Designing a minibinder against a topology modulation protein

The target is a topology modulation protein from Cytophagales, and the sequence used here may be just one domain of it. The binder is a 65-residue miniprotein with three helices.

Target sequence: MKRIAIFGSPGSGKSTLARKLSAQTGLPVVHLDRYYFNPGWVITSDAVFRQAITRAIAAECWITDGNYTTESQLTGRLDRADTLILLECPRWLCLWRVIRRIVSYYGRVRPDQAPGCPERLDWGFLRFVWQFPTKVERTRQLLLSLSDQKRVYFLRNKAEIEQFLATATTSEPEIGSSLLPPDRIDHA

Starting binder: MSKYSDFEREIIEMLIRVAEEMVKEINYDNITDDNYEALAKFMDDDELEFYKKSLKLAKEYLYEQ

The two are predicted to dock like this:
């Protein structure tokens, strides 16, 4: 695994997985939200955002954190990734985590968040997270279509995430031998 | 008269709505302190601690309505 793309709803734990995986593999983390939002939560233009992604994924080794499915197709993020991960968090849990984050960081900027974008209570964003399962399903179907060409993982809970992380730690020599972890065949 | 700020009220009401969806999905009778084993499959200890505090606050809010 050299180029890992992590997908999922806000609140699904993408950034946490990215940091843990980076610590185990030494791969650098790119949080795509840092390119999408300017200070004050001002959204970057599509052209500027796509250029930033294209430059970030040009490196040989990376972990990218962010759903951005359309931009991922257009910039080659999906093509260049050798590993694709979708965190399938139930929407009530995603919302719970978002609310916890807002309460914990109100008026401050999280370390993995775009600069100048403090946590705030935003009903529009919460509604977006509530409606996100439709986007997750589209992402799931897209990643399934690539499973013959790439390592694809669908992770739903702590046990599946921990088992994936254990495989990533121990499988460096075995990745080339194509033996799958038991959870990739039966439950991933 | 209200002991909750506008911010606190909005957060509590969101937590209640999220908990209602949780109850539907994991088939609990209601949100109680004793149902943490099912949540531990998803949440770490820090998340569970925050959940316990938010449940206590939601119960107090509902009692006073």

The site is largely helical. It presents four tryptophans (Trp92, Trp96, Trp123 and Trp130) and aliphatic residues such as Leu93, Ile99 and Val103, together with the positively charged Arg91, Arg97 and Arg100. Loops contribute Tyr106, Leu121 and Asn157, among others. Throughout, residues numbered 90 or higher belong to the target, and those numbered 65 or lower to the binder.

All the structures and binding effects described here come from computation, not from measurement. Each trial makes one or more swaps in the best design so far, called the reference, and is compared with it.

Trial 1. With M14A, F42Y and Y51F, interaction with the target is predicted to be favoured. In the first helix, Ala14 keeps the methionine's contacts with Ile99 and Trp123 but no longer reaches Leu121 or Leu126. In the second, Tyr42 retains the contacts with Pro90, Leu93 and Asn157 and a backbone hydrogen bond to Arg97, and adds Trp92. In the third, Phe51 touches both Trp92 and Trp96, where tyrosine touched only Trp96. Elsewhere, Met43 trades Trp96 for Trp92, and Glu47 gains Trp96 and a salt bridge to Arg100, while Leu15 loses Trp96 and Phe50 loses Val103. Fuller burial of Trp92 may help, but no swap can be credited alone. All three carry forward into the new reference.

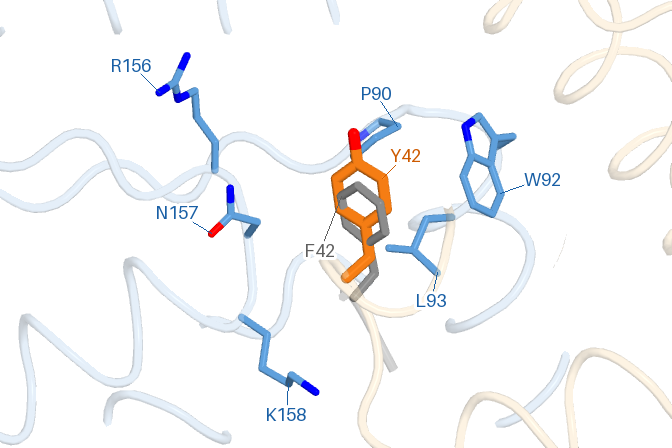
The F42Y swap near target Pro90, Trp92, Leu93 and Asn157, with the old side chain in gray, the new one in orange and target residues in blue. Throughout, dashed lines are the polar contacts of just the one model drawn; the text follows the consensus of the predictions, so the two can differ.

Trial 2. Against the reference, the variant with E10W, M43E and F50Y is computed to be far worse. It has no reliable bound structure, so only the old contacts can guide us. Glu10 lies against Leu121, Phe50 against Trp96 and Arg100, and Met43, in the loop after the second helix, against Trp92 and Leu93. Putting a charge on that hydrophobic patch could be costly, as could the bulk of tryptophan at position 10. The reference stays.

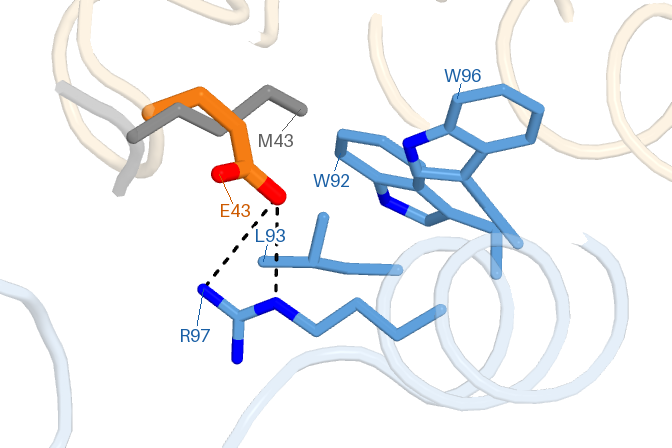
The M43E swap, with target Trp92, Leu93, Trp96 and Arg97.

Trial 3. Introduced together, E25Q and M43P are a large predicted setback for binding. In the reference, Glu25 of the first helix rests on Trp92 and forms a salt bridge with Arg91, which neutral glutamine cannot make. Met43 hydrogen-bonds through its backbone to Lys158, and proline would constrain that backbone while shortening the side chain. Either change might matter, but the variant cannot be placed on the target with confidence, and it is dropped.

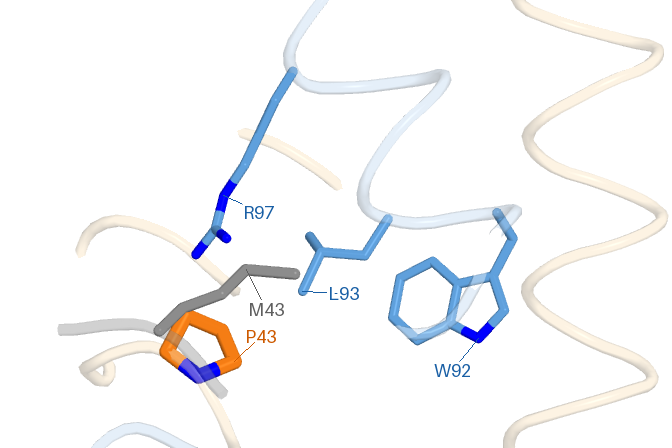
The M43P swap laid onto the earlier design's pose, near target Trp92, Leu93 and Arg97.

Trial 4. Next come Y42D and F51L, and the predicted verdict is a heavy loss. No dependable complex emerges. Tyr42 normally spans Pro90, Trp92, Leu93 and Asn157, a mostly nonpolar surface that a small, charged aspartate would cover poorly. Leucine at 51 stays hydrophobic but offers less surface to Trp92 and Trp96. Removing both rings at once plausibly undermines the packing around Trp92, and neither swap is kept.

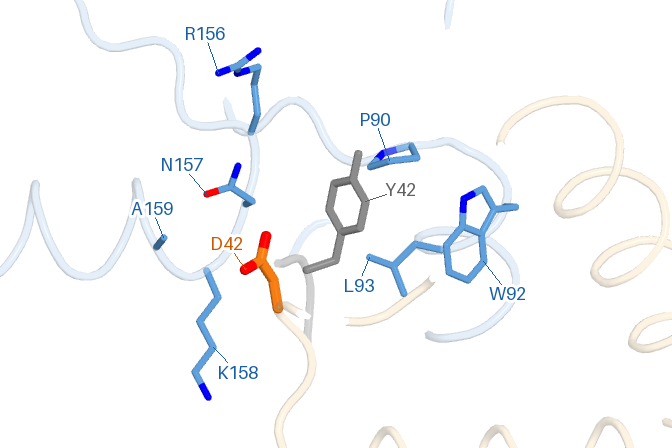
The Y42D swap among target Pro90, Trp92, Leu93, Asn157 and their neighbours.

Trial 5. In this model, F7Y and M22N appear to leave the binder much worse at binding the target. The two positions lie toward opposite ends of the first helix, where Phe7 meets Val103 and Tyr106, and Met22 meets Trp92. Both swaps add polarity to a hydrophobic contact, and asparagine is also a poor helix former. These are only possible causes, since the variant's position on the target is uncertain. The reference is unchanged.

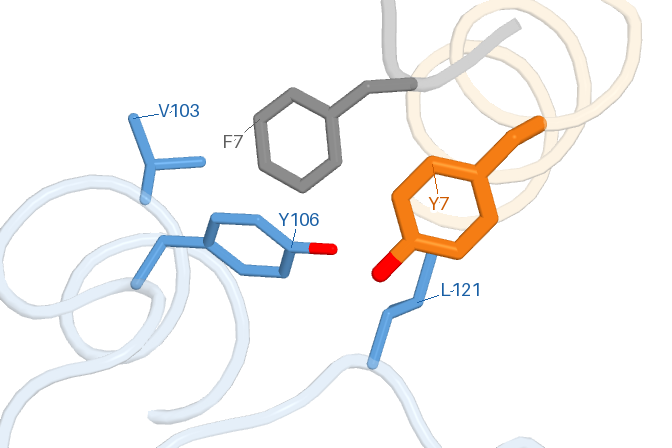
The F7Y swap laid onto the earlier design's pose, beside target Val103, Tyr106 and Leu121.

Trial 6. Under F7Q, E10Y and M22Q, interaction with the target is expected to be strongly disfavoured. Again there is no trustworthy pose. Glutamine suits a helix, but it puts a polar amide where Phe7 meets Val103 and Tyr106, and another where Met22 meets Trp92. Tyr10 meanwhile brings a large ring to the spot beside Leu121. The result fits a need for nonpolar side chains at 7 and 22 without proving it, and the swaps are discarded.

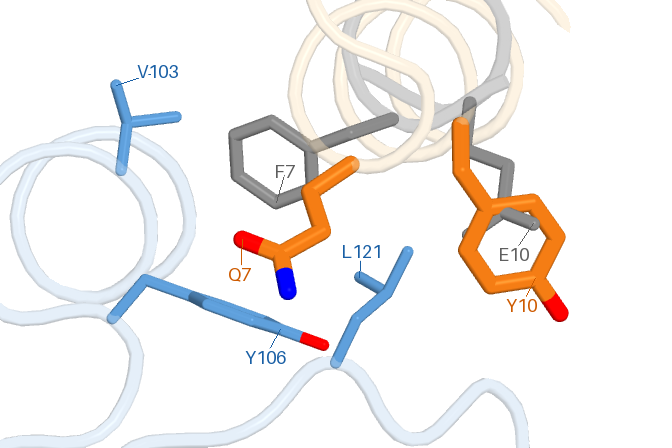
The F7Q and E10Y swaps, with target Val103, Tyr106 and Leu121.

Trial 7. A variant carrying A14Y, M43L and F51V is predicted to fall far below the reference. Ala14 sits close to Ile99 and Trp123, where a tyrosine may not fit. Leucine changes the shape that position 43 presents to Trp92 and Leu93, and valine at 51 is probably too short to bridge Trp92 and Trp96. Without a credible bound structure these explanations cannot be told apart, and none of the swaps carries forward.

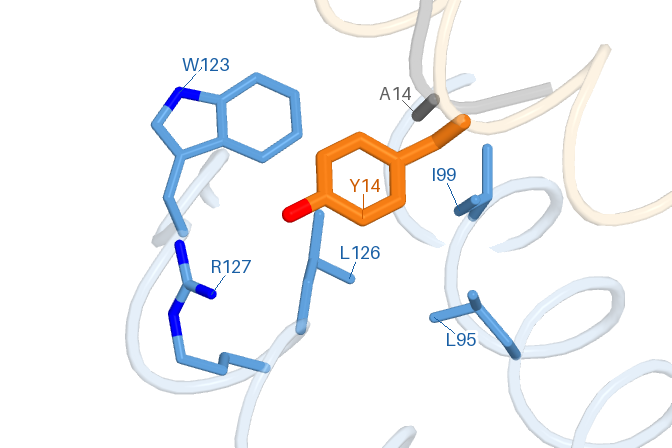
The A14Y swap near target Leu95, Ile99, Trp123 and Leu126.

Trial 8. For predicted binding, E10W with F51K is a major setback. The model again settles on no convincing complex. Lysine replaces the ring touching Trp92 and Trp96 with a positive charge, on a target surface already rich in arginine. Tryptophan at 10 may crowd Leu121, as suspected in trial 2, but it has had company both times, so its own effect is unknown. The reference holds.

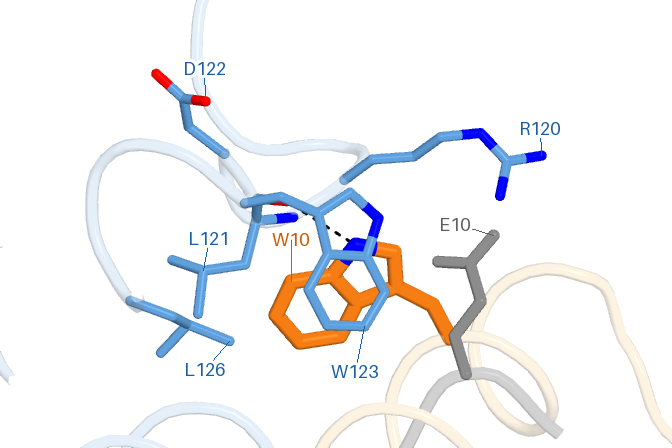
The E10W swap beside target Arg120, Leu121, Asp122 and Trp123.

Trial 9. The swaps are E21D and F50E, and the computed verdict is a large gain. In the reference, Glu21 of the first helix contacts only Trp130. The shorter Asp21 keeps that contact, adds Trp92 and forms a salt bridge with Arg91. In the third helix, Phe50 lay against Trp96 and Arg100; Glu50 still touches Trp96 and now makes a salt bridge to the arginine. Each swap thus pairs an acid with a target charge while preserving a tryptophan contact, which probably explains the gain, though their shares are unknown. This design becomes the reference.

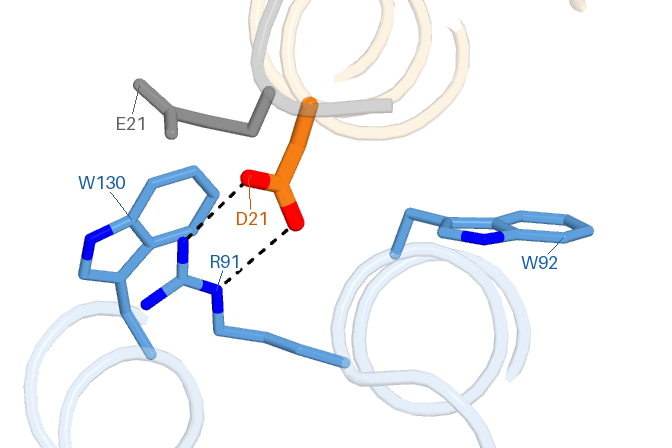
The E21D swap, with target Arg91, Trp92 and Trp130.

Trial 10. In the model, M22L alone leaves the binder far worse at binding the target. Leu22 keeps the contact with Trp92 and adds Trp130, and Glu50 gains some packing against Arg100, so the contacts do not explain the drop. Perhaps branched leucine fits less comfortably than flexible methionine. A longer list of contacts need not mean a better design, and Met22 stays.

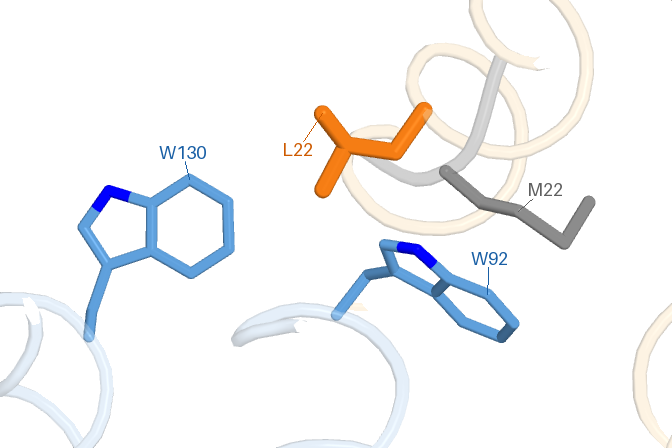
The M22L swap next to target Trp92 and Trp130.

Trial 11. With E50K, the interaction is predicted to be heavily disfavoured. Lys50 still lies against Trp96, but the salt bridge with Arg100 is gone and a positive charge takes the acid's place. Because this swap is made alone, it is good evidence that charge matters here, although it does not measure how much F50E contributed in trial 9. Glu50 is retained.

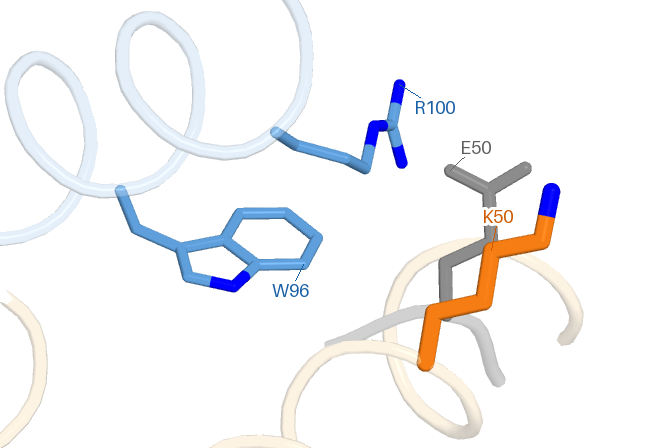
The E50K swap, with target Trp96 and Arg100.

Trial 12. Compared with the reference, M22Y is computed to be worse. Tyr22 touches Trp92 just as methionine does. Asp21 even gains a hydrogen bond to the Trp92 backbone, and Met43 a contact with Trp96, so the contacts again give no reason for the decline. With asparagine, glutamine, leucine and tyrosine all appearing in poorer designs, the position may need a side chain that is both nonpolar and pliable. Methionine remains.

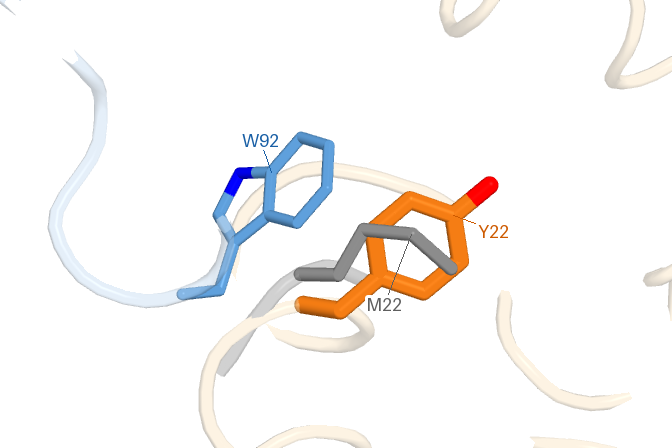
The M22Y swap beside target Trp92.

Trial 13. Introduced into this binder, R17I is a predicted improvement for binding. Arg17, midway along the first helix, only grazes Trp130. Ile17 sits against both Trp123 and Trp130, and Phe7 picks up a contact with Leu121. The likely benefit is that a compact hydrophobic side chain covers two exposed rings; removing a positive charge near this basic site may also help. The swap is carried into the new reference.

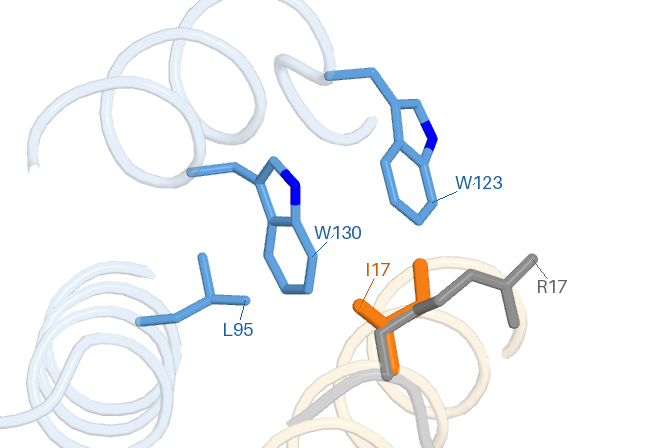
The R17I swap near target Leu95, Trp123 and Trp130.

Trial 14. For D6E, the predicted verdict is roughly neutral. Neither aspartate nor glutamate makes a lasting contact with the target from this position early in the first helix. Glu10 gains a hydrogen bond to Trp123, without evident benefit. Little change is what one would expect from a swap that preserves charge outside the interface, and the reference keeps Asp6.

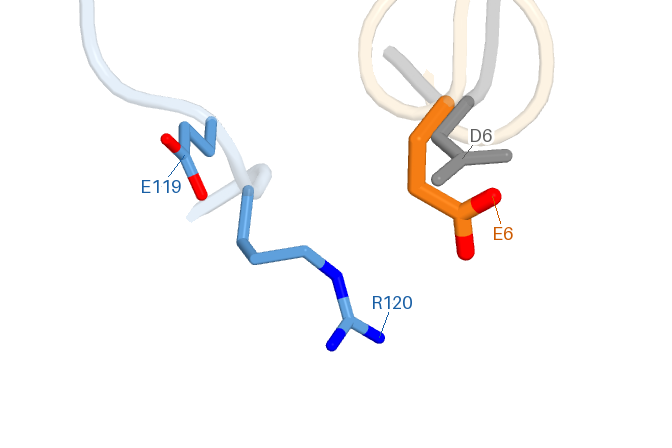
The D6E swap, with target Glu119 and Arg120.

Trial 15. In this model, I31P and K41V appear to make the binder much worse at binding. Position 31, in the loop after the first helix, has no persistent target contact before or after. Val41 keeps the lysine's backbone-to-backbone hydrogen bond with Lys158 and adds a contact with Asn157, while distant Phe7 loses Ile102. These small shifts hardly account for so large a fall. The cause may lie in the binder's own fold, since proline restricts a loop and valine is less at home in a helix than lysine. Both swaps are dropped.

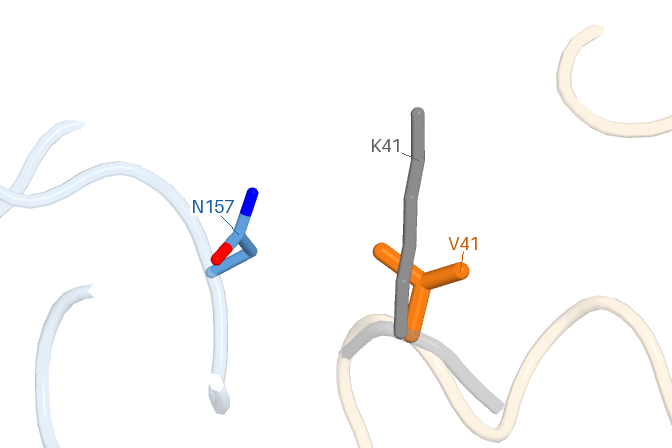
The K41V swap beside target Asn157.

Trial 16. Under E13V and L15Y, both in the first helix, interaction with the target is expected to be about unchanged. Glu13 lies against Trp123, which the shorter valine merely brushes. Tyr15 keeps the leucine's contact with Ile99 and extends to Trp96. Elsewhere, Glu10 gains a hydrogen bond to Trp123 and Ser54 loses its contact with Trp96. The gains and losses may cancel, or each may be minor. The reference stays as it is.

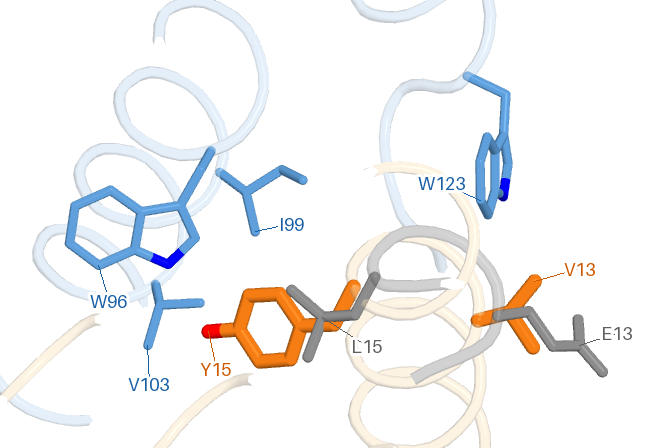
The L15Y and E13V swaps, with target Trp96, Ile99, Val103 and Trp123.

Trial 17. Set against the reference, E25L with K41A is predicted to be far worse. No reliable pose is found. Glu25 rests on Trp92 and, in an earlier reference, paired with Arg91, so leucine removes an acid from a positively charged neighbourhood. Alanine at 41 could in principle keep the backbone bond to Lys158, but the lysine side chain may help hold the binder in shape. The two effects cannot be separated, and neither swap is kept.

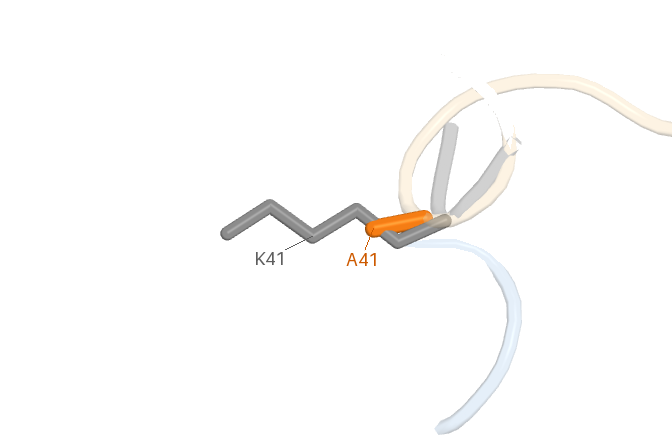
The K41A swap, with no target residue close enough to be drawn.

The best design overall is the one from trial 13, carrying M14A, R17I, E21D, F42Y, F50E and Y51F. It is predicted to bind far better than the starting design, and its interface is modelled with confidence.

Final binder: MSKYSDFEREIIEALIIVAEDMVKEINYDNITDDNYEALAKYMDDDELEEFKKSLKLAKEYLYEQ

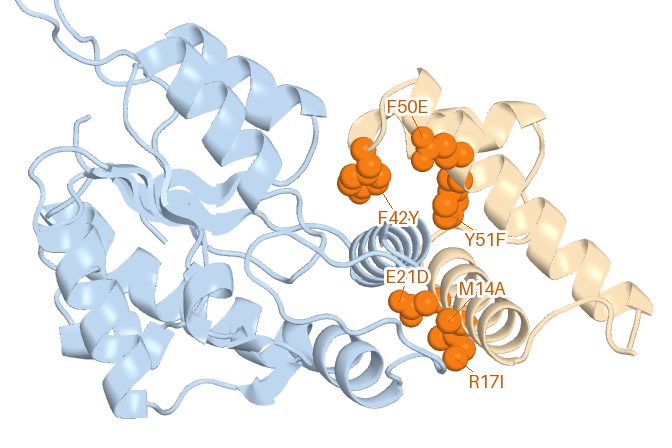
The whole final complex, with the target in pale blue, the binder in pale orange and the side chains that differ from the start as orange spheres.

For this target, the predictions favour a hydrophobic binding face with acids placed to meet the arginines. Along the first helix, Phe7 and Ile11 cover the region around Ile99, Val103, Tyr106 and Leu121. A small Ala14 sits against Ile99 and Trp123, and a compact nonpolar Ile17 spans Trp123 and Trp130. Val18, Met22, Tyr42, Met43 and Phe51 gather around Trp92, with Val18 and Phe51 also reaching Trp96. Among the acids, Glu10 pairs with Arg120, Asp21 with Arg91, Glu47 with Arg97 and Arg100, and Glu50 with Arg100. The backbone at positions 40 and 41 hydrogen-bonds to Lys158.

The clearest predicted preferences, from single swaps, are isoleucine over arginine at 17, methionine over leucine or tyrosine at 22, and glutamate over lysine at 50, while position 6 accepts either acid. More tentatively, because these swaps came in groups, the predictions argue against large rings at 10 and 14, added polarity at 7, loss of the rings at 42 and 51, proline at 31, and replacement of Glu25, Lys41 or Met43.